# Mutating a minibinder against mitochondrial apoptogenic protein 1

The target is mitochondrial apoptogenic protein 1 from Ditrysia.

Target sequence: MFTCKIVWPRWPFKCSVRNTSTTPDNKSIQPPNPKKISSDMVGPPDPVSNLRQIIFKQPANESDLEKKYRKMRTEVQEWNQNFWTQHNSRFFKERENYLKNNLPEGKSNLTADEMSVFYKAFLDKNWKGHINYNIEWYKKNITLLGLAITIKLRRIFKIKD

Starting binder sequence: MSLDEFFDKGEEVLIKIIKESKNEELKLRALELLYDLVQARIQAQQGALQYLEYQLFGEKPPFLPFDEEFFEEFFEVINEFYQ

This is the structural model for those sequences.
Amino acid sequence: MFTCKIVWPRWPFKCSVRNTSTTPDNKSIQPPNPKKISSDMVGPPDPVSNLRQIIFKQPANESDLEKKYRKMRTEVQEWNQNFWTQHNSRFFKERENYLKNNLPEGKSNLTADEMSVFYKAFLDKNWKGHINYNIEWYKKNITLLGLAITIKLRRIFKIKD
Amino acid sequence: MSLDEFFDKGEEVLIKIIKESKNEELKLRALELLYDLVQARIQAQQGALQYLEYQLFGEKPPFLPFDEEFFEEFFEVINEFYQ
Repeated sequence: MFTCKIVWPRWPFKCSVRNTSTTPDNKSIQPPNPKKISSDMVGPPDPVSNLRQIIFKQPANESDLEKKYRKMRTEVQEWNQNFWTQHNSRFFKERENYLKNNLPEGKSNLTADEMSVFYKAFLDKNWKGHINYNIEWYKKNITLLGLAITIKLRRIFKIKD
Repeated sequence: MSLDEFFDKGEEVLIKIIKESKNEELKLRALELLYDLVQARIQAQQGALQYLEYQLFGEKPPFLPFDEEFFEEFFEVINEFYQ
């Protein structure tokens, strides 16, 4: 039914300045009111993180557990945005410095061998941070899934919070 | 083709281009794509959990199409290499 490619949020691999424009009128768009939307909504990609913000709907008769769930979804999204904003900003700045320090006068690009030195150094420096990010991402999302399952079960059995 | 097979074969082809091409511009494009592909694999594994949450509530995920610009560049680089 839904494939993996429909489920995926924006891929953060676009940190190399190849960001494309998304929609022509996203500059003036105010985010929708969470209380007035019927389903979760997604905004334009952030120019640094390349992640799209999700606006999580706030249901009219939200239980305390459902509020905790929505609040945690928001916190995880902010955490993810902050990680990729910092990571991509650092990548771009270090790439620019490497080019500035190593690009000969009159050339627009280094060789692939020369650029590979930068990519390897950046990955080696950041690989432990990526492992820690993955561990934290899975922990946070398993907790969210657990909350979602608990909410679903309470609705089925009509158990009060 | 499974998503893991796509990533494995894509990485293999890009590494081949980086090592074997005589076109330095093409090698640089392949290197940038390889970095992007590695990062994309990490994110693809994580999106499945978010999908399950929407499925539990019978809701449509608000996710937009993934970046077609990556696939256009990826196949363009491969086509140029195998010309």

All structures and binding effects described here are computed predictions, not experimental measurements.

## Trial 1: E24P/L31S

Both mutations lie in the binder's second helix, where E24 touches target T111 and A112, and L31 rests against target M115, S116 and Y119. With E24P/L31S, the binder is predicted to end up binding far worse than the starting design, which remains the reference, meaning the best design so far.

No reliable bound arrangement emerges, so the new contacts are unknown. Serine probably gives up nonpolar packing, and proline may disturb the local backbone.

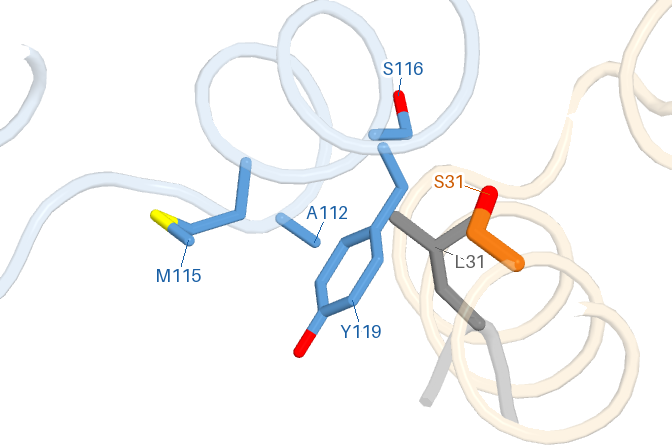
L31S near target M115, S116 and Y119, with the old side chain gray, the new one orange and target residues blue. In every panel, a dashed line is a polar contact in that particular model; the text goes by what most predictions agree on, which may be fewer bonds.

## Trial 2: D36K/L49F

In helix 2, D36 grazes target F13, while L49 contacts target Y138 and N141. This variant shows a large predicted gain in affinity and becomes the reference.

F49 meets target W137 and N141, and K36 has no lasting partner. The binder repositions, bringing its Y35 to target F122 and its Q39 to target W84. A broader ring plausibly suits this aromatic patch, although the two mutations are not tested separately.

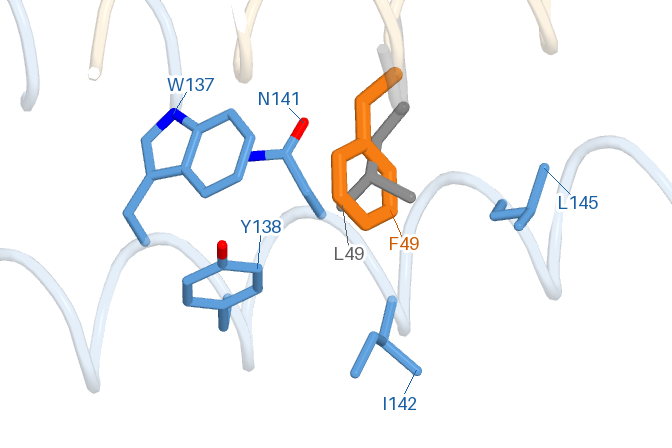
L49F beside target W137, Y138 and N141.

## Trial 3: E11Q/Y54I

E11, in helix 1, has no consistent target contact; Y54, in helix 2, hydrogen-bonds to target D40 and R73. E11Q/Y54I is expected to make the design a much looser binder than the reference, and is discarded.

Neither new residue holds on to the target, and binder P62 also loses target D40. Isoleucine lacks tyrosine's hydroxyl and reach, so the missing hydrogen bonds are a likely cause.

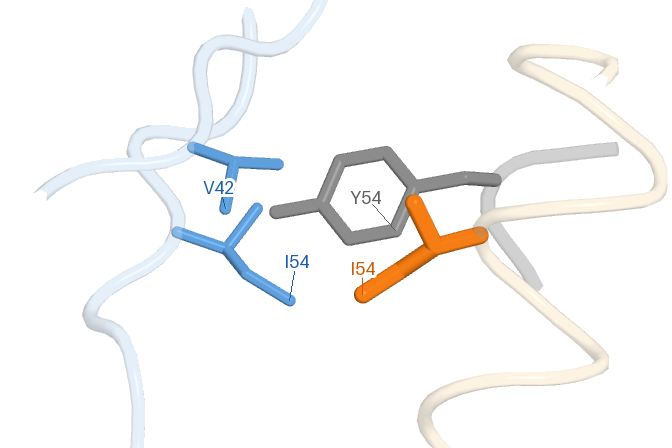
Y54I near target V42 and I54, with the old binder overlaid on the new pose.

## Trial 4: Q46I/F49Q

Midway along helix 2, Q46 hydrogen-bonds to target Y133 and touches W137, while binder F49 lies against target W137 and N141. With both replaced, predicted binding drops sharply, and the reference stands.

I46 contacts target N80, Y133 and W137 without the hydrogen bond, and Q49 retains only target N141. Losing either the polar link or the aromatic packing could explain the drop.

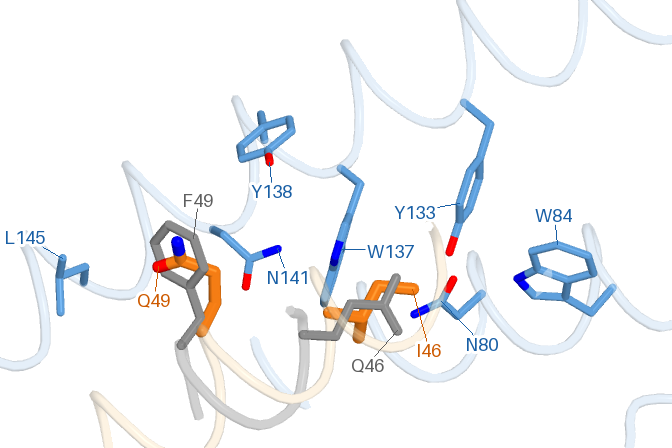
Q46I/F49Q among target N80, Y133, W137 and N141.

## Trial 5: L56R/E69V

L56, late in helix 2, nestles against target A148 and I149, and its backbone hydrogen-bonds to target K152. E69, in helix 3, has no stable partner in the reference. The computed effect on binding is a large reduction, so neither mutation is kept.

R56 preserves only the backbone bond, V69 stays unengaged, and neighboring F57 loses target Y69 and I151. A positive charge probably fits poorly on a nonpolar patch beside a lysine.

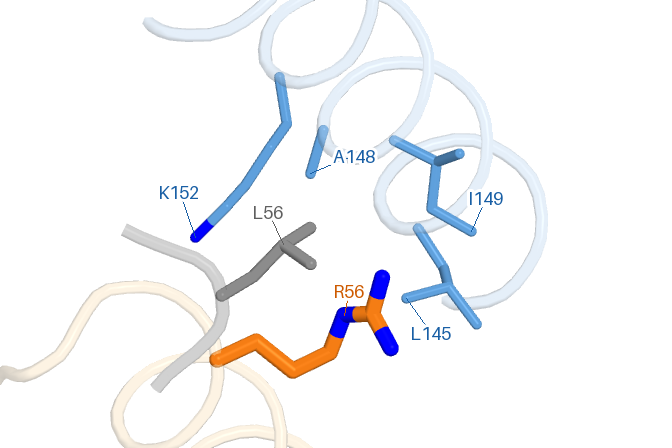
L56R beside target A148, I149 and K152.

## Trial 6: F49R/F57E

Binder F49 touches target W137 and N141, and F57 ends helix 2 among target Y69, A148, I151, K152 and R155. After F49R/F57E, the modelled binder ends up binding far worse, leaving the reference unchanged.

R49 contacts target Y138 and N141. E57 forms a salt bridge with target R155 but loses the ring's other partners, and binder L56 leaves target A148 and I149. The ion pair apparently cannot repay so much lost hydrophobic contact.

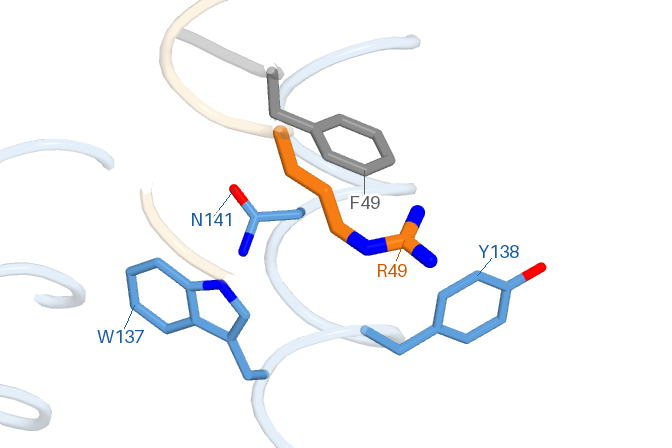
F49R beside target W137, Y138 and N141.

## Trial 7: V38P/Q50M

In helix 2, V38 makes no persistent contact and Q50 only brushes target I54. The variant brings a predicted gain in affinity and is the new reference.

P38 reaches target H130, while M50 still just skims target I54. Binder Y35 gains a hydrogen bond to target N88, and F49 picks up target I142, though some other contacts lapse. Proline usually strains a helix, but here a bend may improve the fit; methionine's share is unresolved.

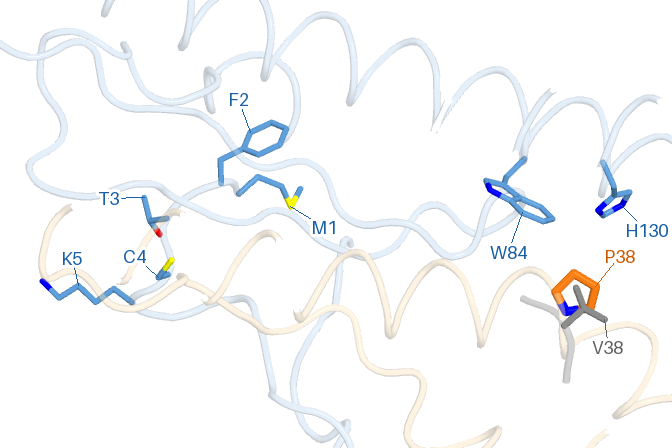
V38P with target W84, H130 and M1 through K5.

## Trial 8: Q46Y/F49Y

Binder Q46 now touches target W137 and hydrogen-bonds to N141, while F49 sits among target W137, Y138, N141, I142 and L145. The two tyrosines are predicted to make a much looser binder, and the reference stays.

Y46 keeps only target W137, Y49 keeps only target N141 and L145, and binder P38 parts from target H130. The lost hydrogen bond may matter, as may the cost of burying a hydroxyl at position 49.

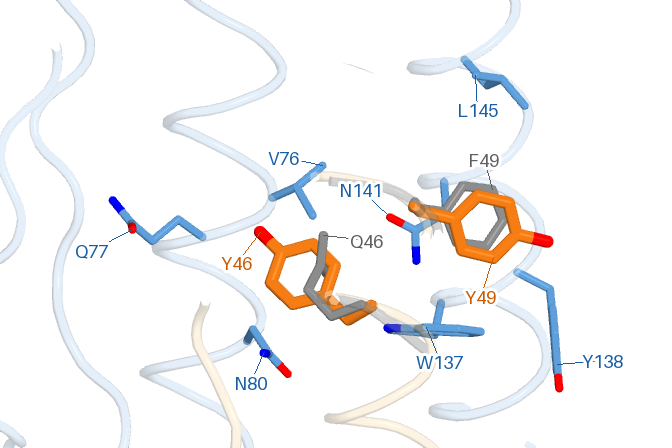
Q46Y/F49Y near target W137, Y138, N141 and L145.

## Trial 9: P38K/E53D

Binder P38 contacts target H130. Farther along helix 2, E53 hydrogen-bonds to target Y69 and lies along L144 and L145. When P38K/E53D is tried, modelled binding falls steeply, so the pair is dropped.

K38 touches target W84 instead. D53 keeps the hydrogen bond and gains a salt bridge with target R73, but leaves both leucines and approaches the target's negative D40. Aspartate may be too short, and removing proline may undo a useful helix shape.

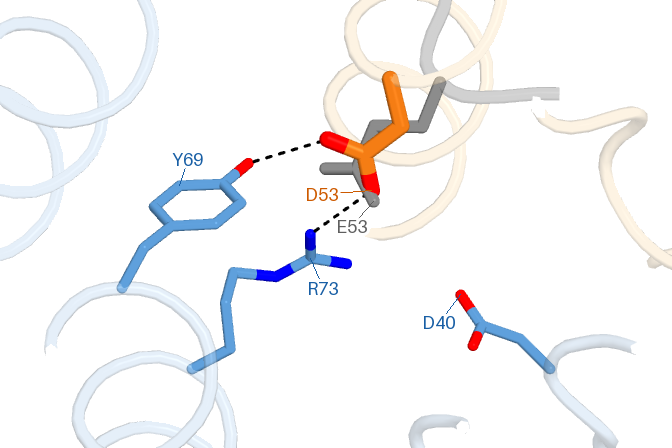
E53D near target D40, Y69 and R73, with the old binder overlaid on the new pose.

## Trial 10: L31F/K36D/I42S

Along helix 2, L31 touches target A112, M115, S116 and Y119, K36 has no regular partner, and I42 leans on target Y133 and W137. The predicted effect on binding is an improvement, and this variant takes over as the reference.

F31 contacts target S116, Y119 and K120, and S42 hydrogen-bonds to target Y133 and W137. D36, the starting residue restored, remains unengaged. Small, polar serine plausibly suits the tyrosine hydroxyl and tryptophan NH, while phenylalanine offers a broader packing surface. No single mutation can be credited.

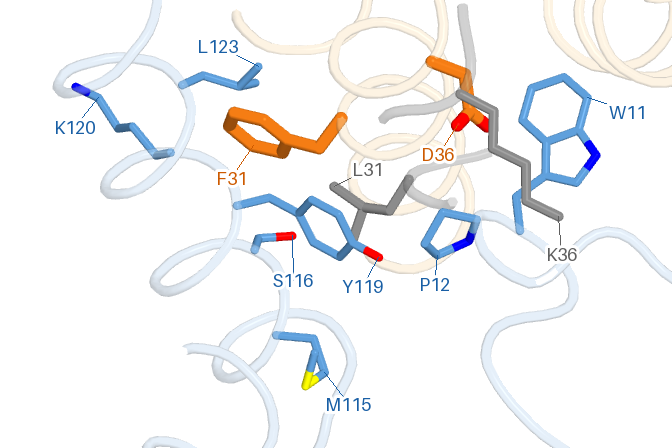
L31F/K36D with target W11, P12, S116, Y119 and K120.

## Trial 11: Y35F/E53F

Binder Y35 sits among target H87, F91, Y119 and F122, and E53 still engages target Y69, L144 and L145. With two phenylalanines, the binder ends up with weaker predicted binding, and the reference is retained.

F35 loses target Y119. F53 turns to target L145, A148, I149 and K152, giving up the hydrogen bond to Y69. Extra hydrophobic surface seems a poor exchange for the polar group at one or both sites.

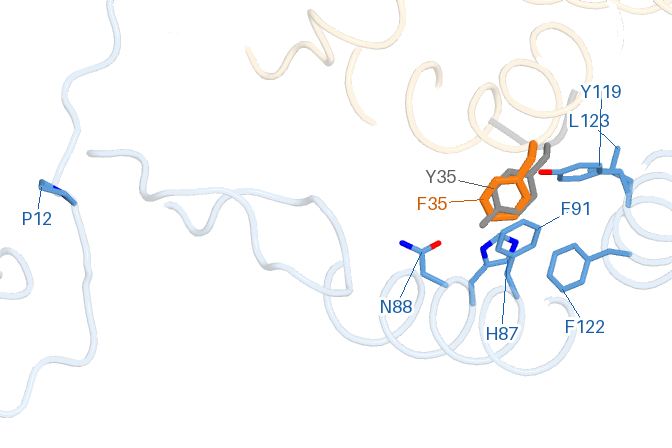
Y35F among target H87, F91, Y119 and F122.

## Trial 12: L28V/F70Y

Early in helix 2, L28 spans target A112, M115 and Y119; F70, in helix 3, has no sustained contact. This variant shows a computed loss in affinity and is set aside.

V28 reaches only target A112, and Y70 gains no partner. Valine is shorter than leucine and less suited to helices, making it the likelier cause.

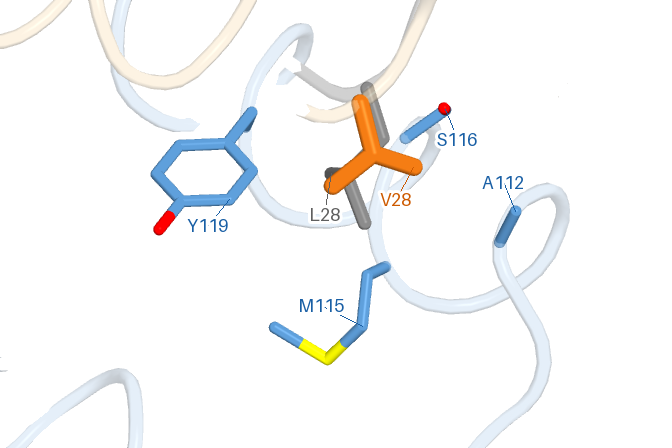
L28V beside target A112, M115 and Y119.

## Trial 13: E24H/E69M

Binder E24 lies against the similarly charged target D113, while E69 grazes target R10, W11, K14 and C15. E24H/E69M is expected to leave binding neither appreciably tighter nor looser, so the reference stays.

H24 hydrogen-bonds to target D113, M69 skims target R10 and W11, and binder D36 gains a salt bridge with target R10. These favorable-looking contacts do not explain the flat result.

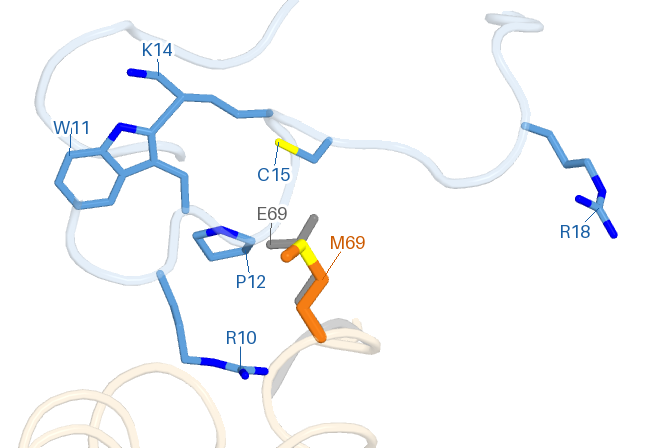
E69M near target R10, W11, K14 and C15.

## Trial 14: E25F/F49Y/F70N

In helix 2, E25 touches target A112, and F49 contacts target Y138, N141, I142 and L145; binder F70 remains unengaged. With all three mutated, predicted binding drops, and none is carried forward.

F25 keeps the same partner, N70 finds none, and Y49 loses target Y138. The echo of trial 8 suggests that a hydroxyl is unwelcome at position 49, although neither trial isolates it.

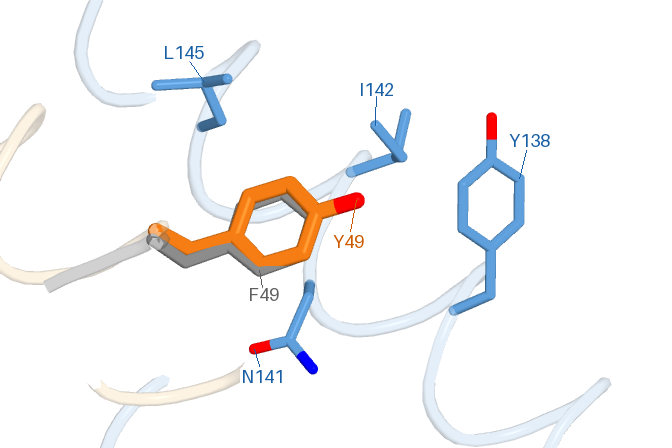
F49Y among target Y138, N141, I142 and L145.

## Trial 15: E24K/L28Y/F31Y

Binder E24 adjoins target D113, L28 touches target A112, M115 and Y119, and F31 meets target S116, Y119 and K120. The modelled effect on binding is roughly neutral, and the reference is kept.

K24 forms a salt bridge with target D113, and both tyrosines preserve their predecessors' contacts. This region seems to accept large rings, and the charge pair may add little because water competes for it. Opposing effects could also cancel.

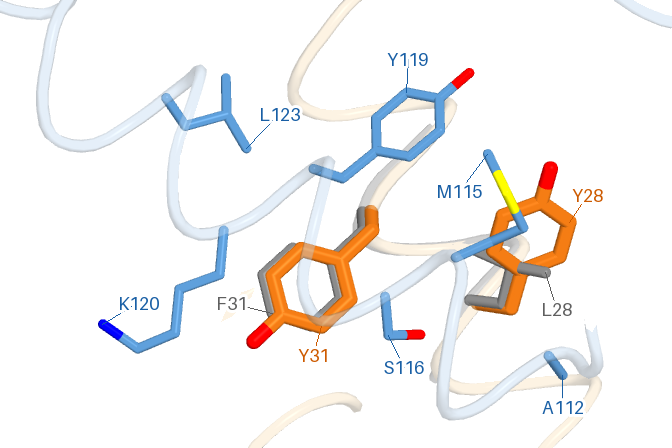
L28Y/F31Y beside target A112, M115, S116, Y119 and K120.

## The final design: L31F/V38P/I42S/L49F/Q50M

The best design comes from trial 10 and is predicted, with a confidently modelled interface, to bind far better than the start. It combines trials 2, 7 and 10, with position 36 back at aspartate.

Final binder sequence: MSLDEFFDKGEEVLIKIIKESKNEELKLRAFELLYDLPQARSQAQQGAFMYLEYQLFGEKPPFLPFDEEFFEEFFEVINEFYQ

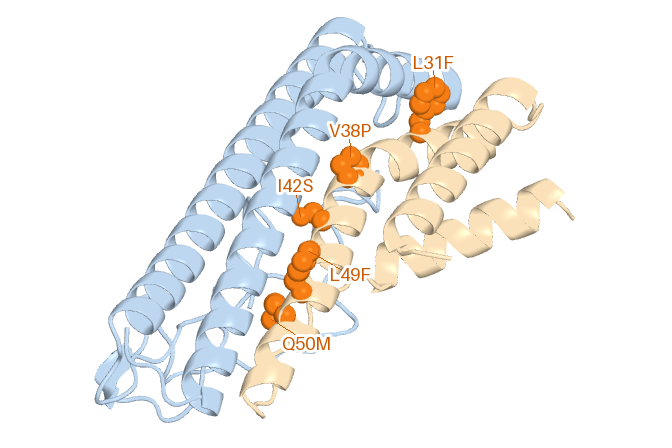
The final complex, with the target pale blue, the binder pale orange and side chains that differ from the start as orange spheres.

## What this target wants from a binder

Binder helix 2 carries most of the interface. Because mutations come in groups, the preferences at individual positions are inferences.

The predictions favor large nonpolar or aromatic side chains at binder positions 28 and 31, and Y35 beside target F91 and F122. They also favor F49, L56 and F57 along the target's helical surface from Y138 to R155. Polar residues suit sites with hydrogen-bond partners: S42 for target Y133 and W137, E53 for target Y69, and Y54 for target D40 and R73. Binder P38 and Q46 also appear worth keeping.

The predictions disfavor shortening residues 28, 31 or 53, putting polar or charged groups at 49, 56 or 57, and removing the hydrogen-bonding groups at 53 or 54. A new salt bridge is not expected to make up for lost hydrophobic packing at these sites.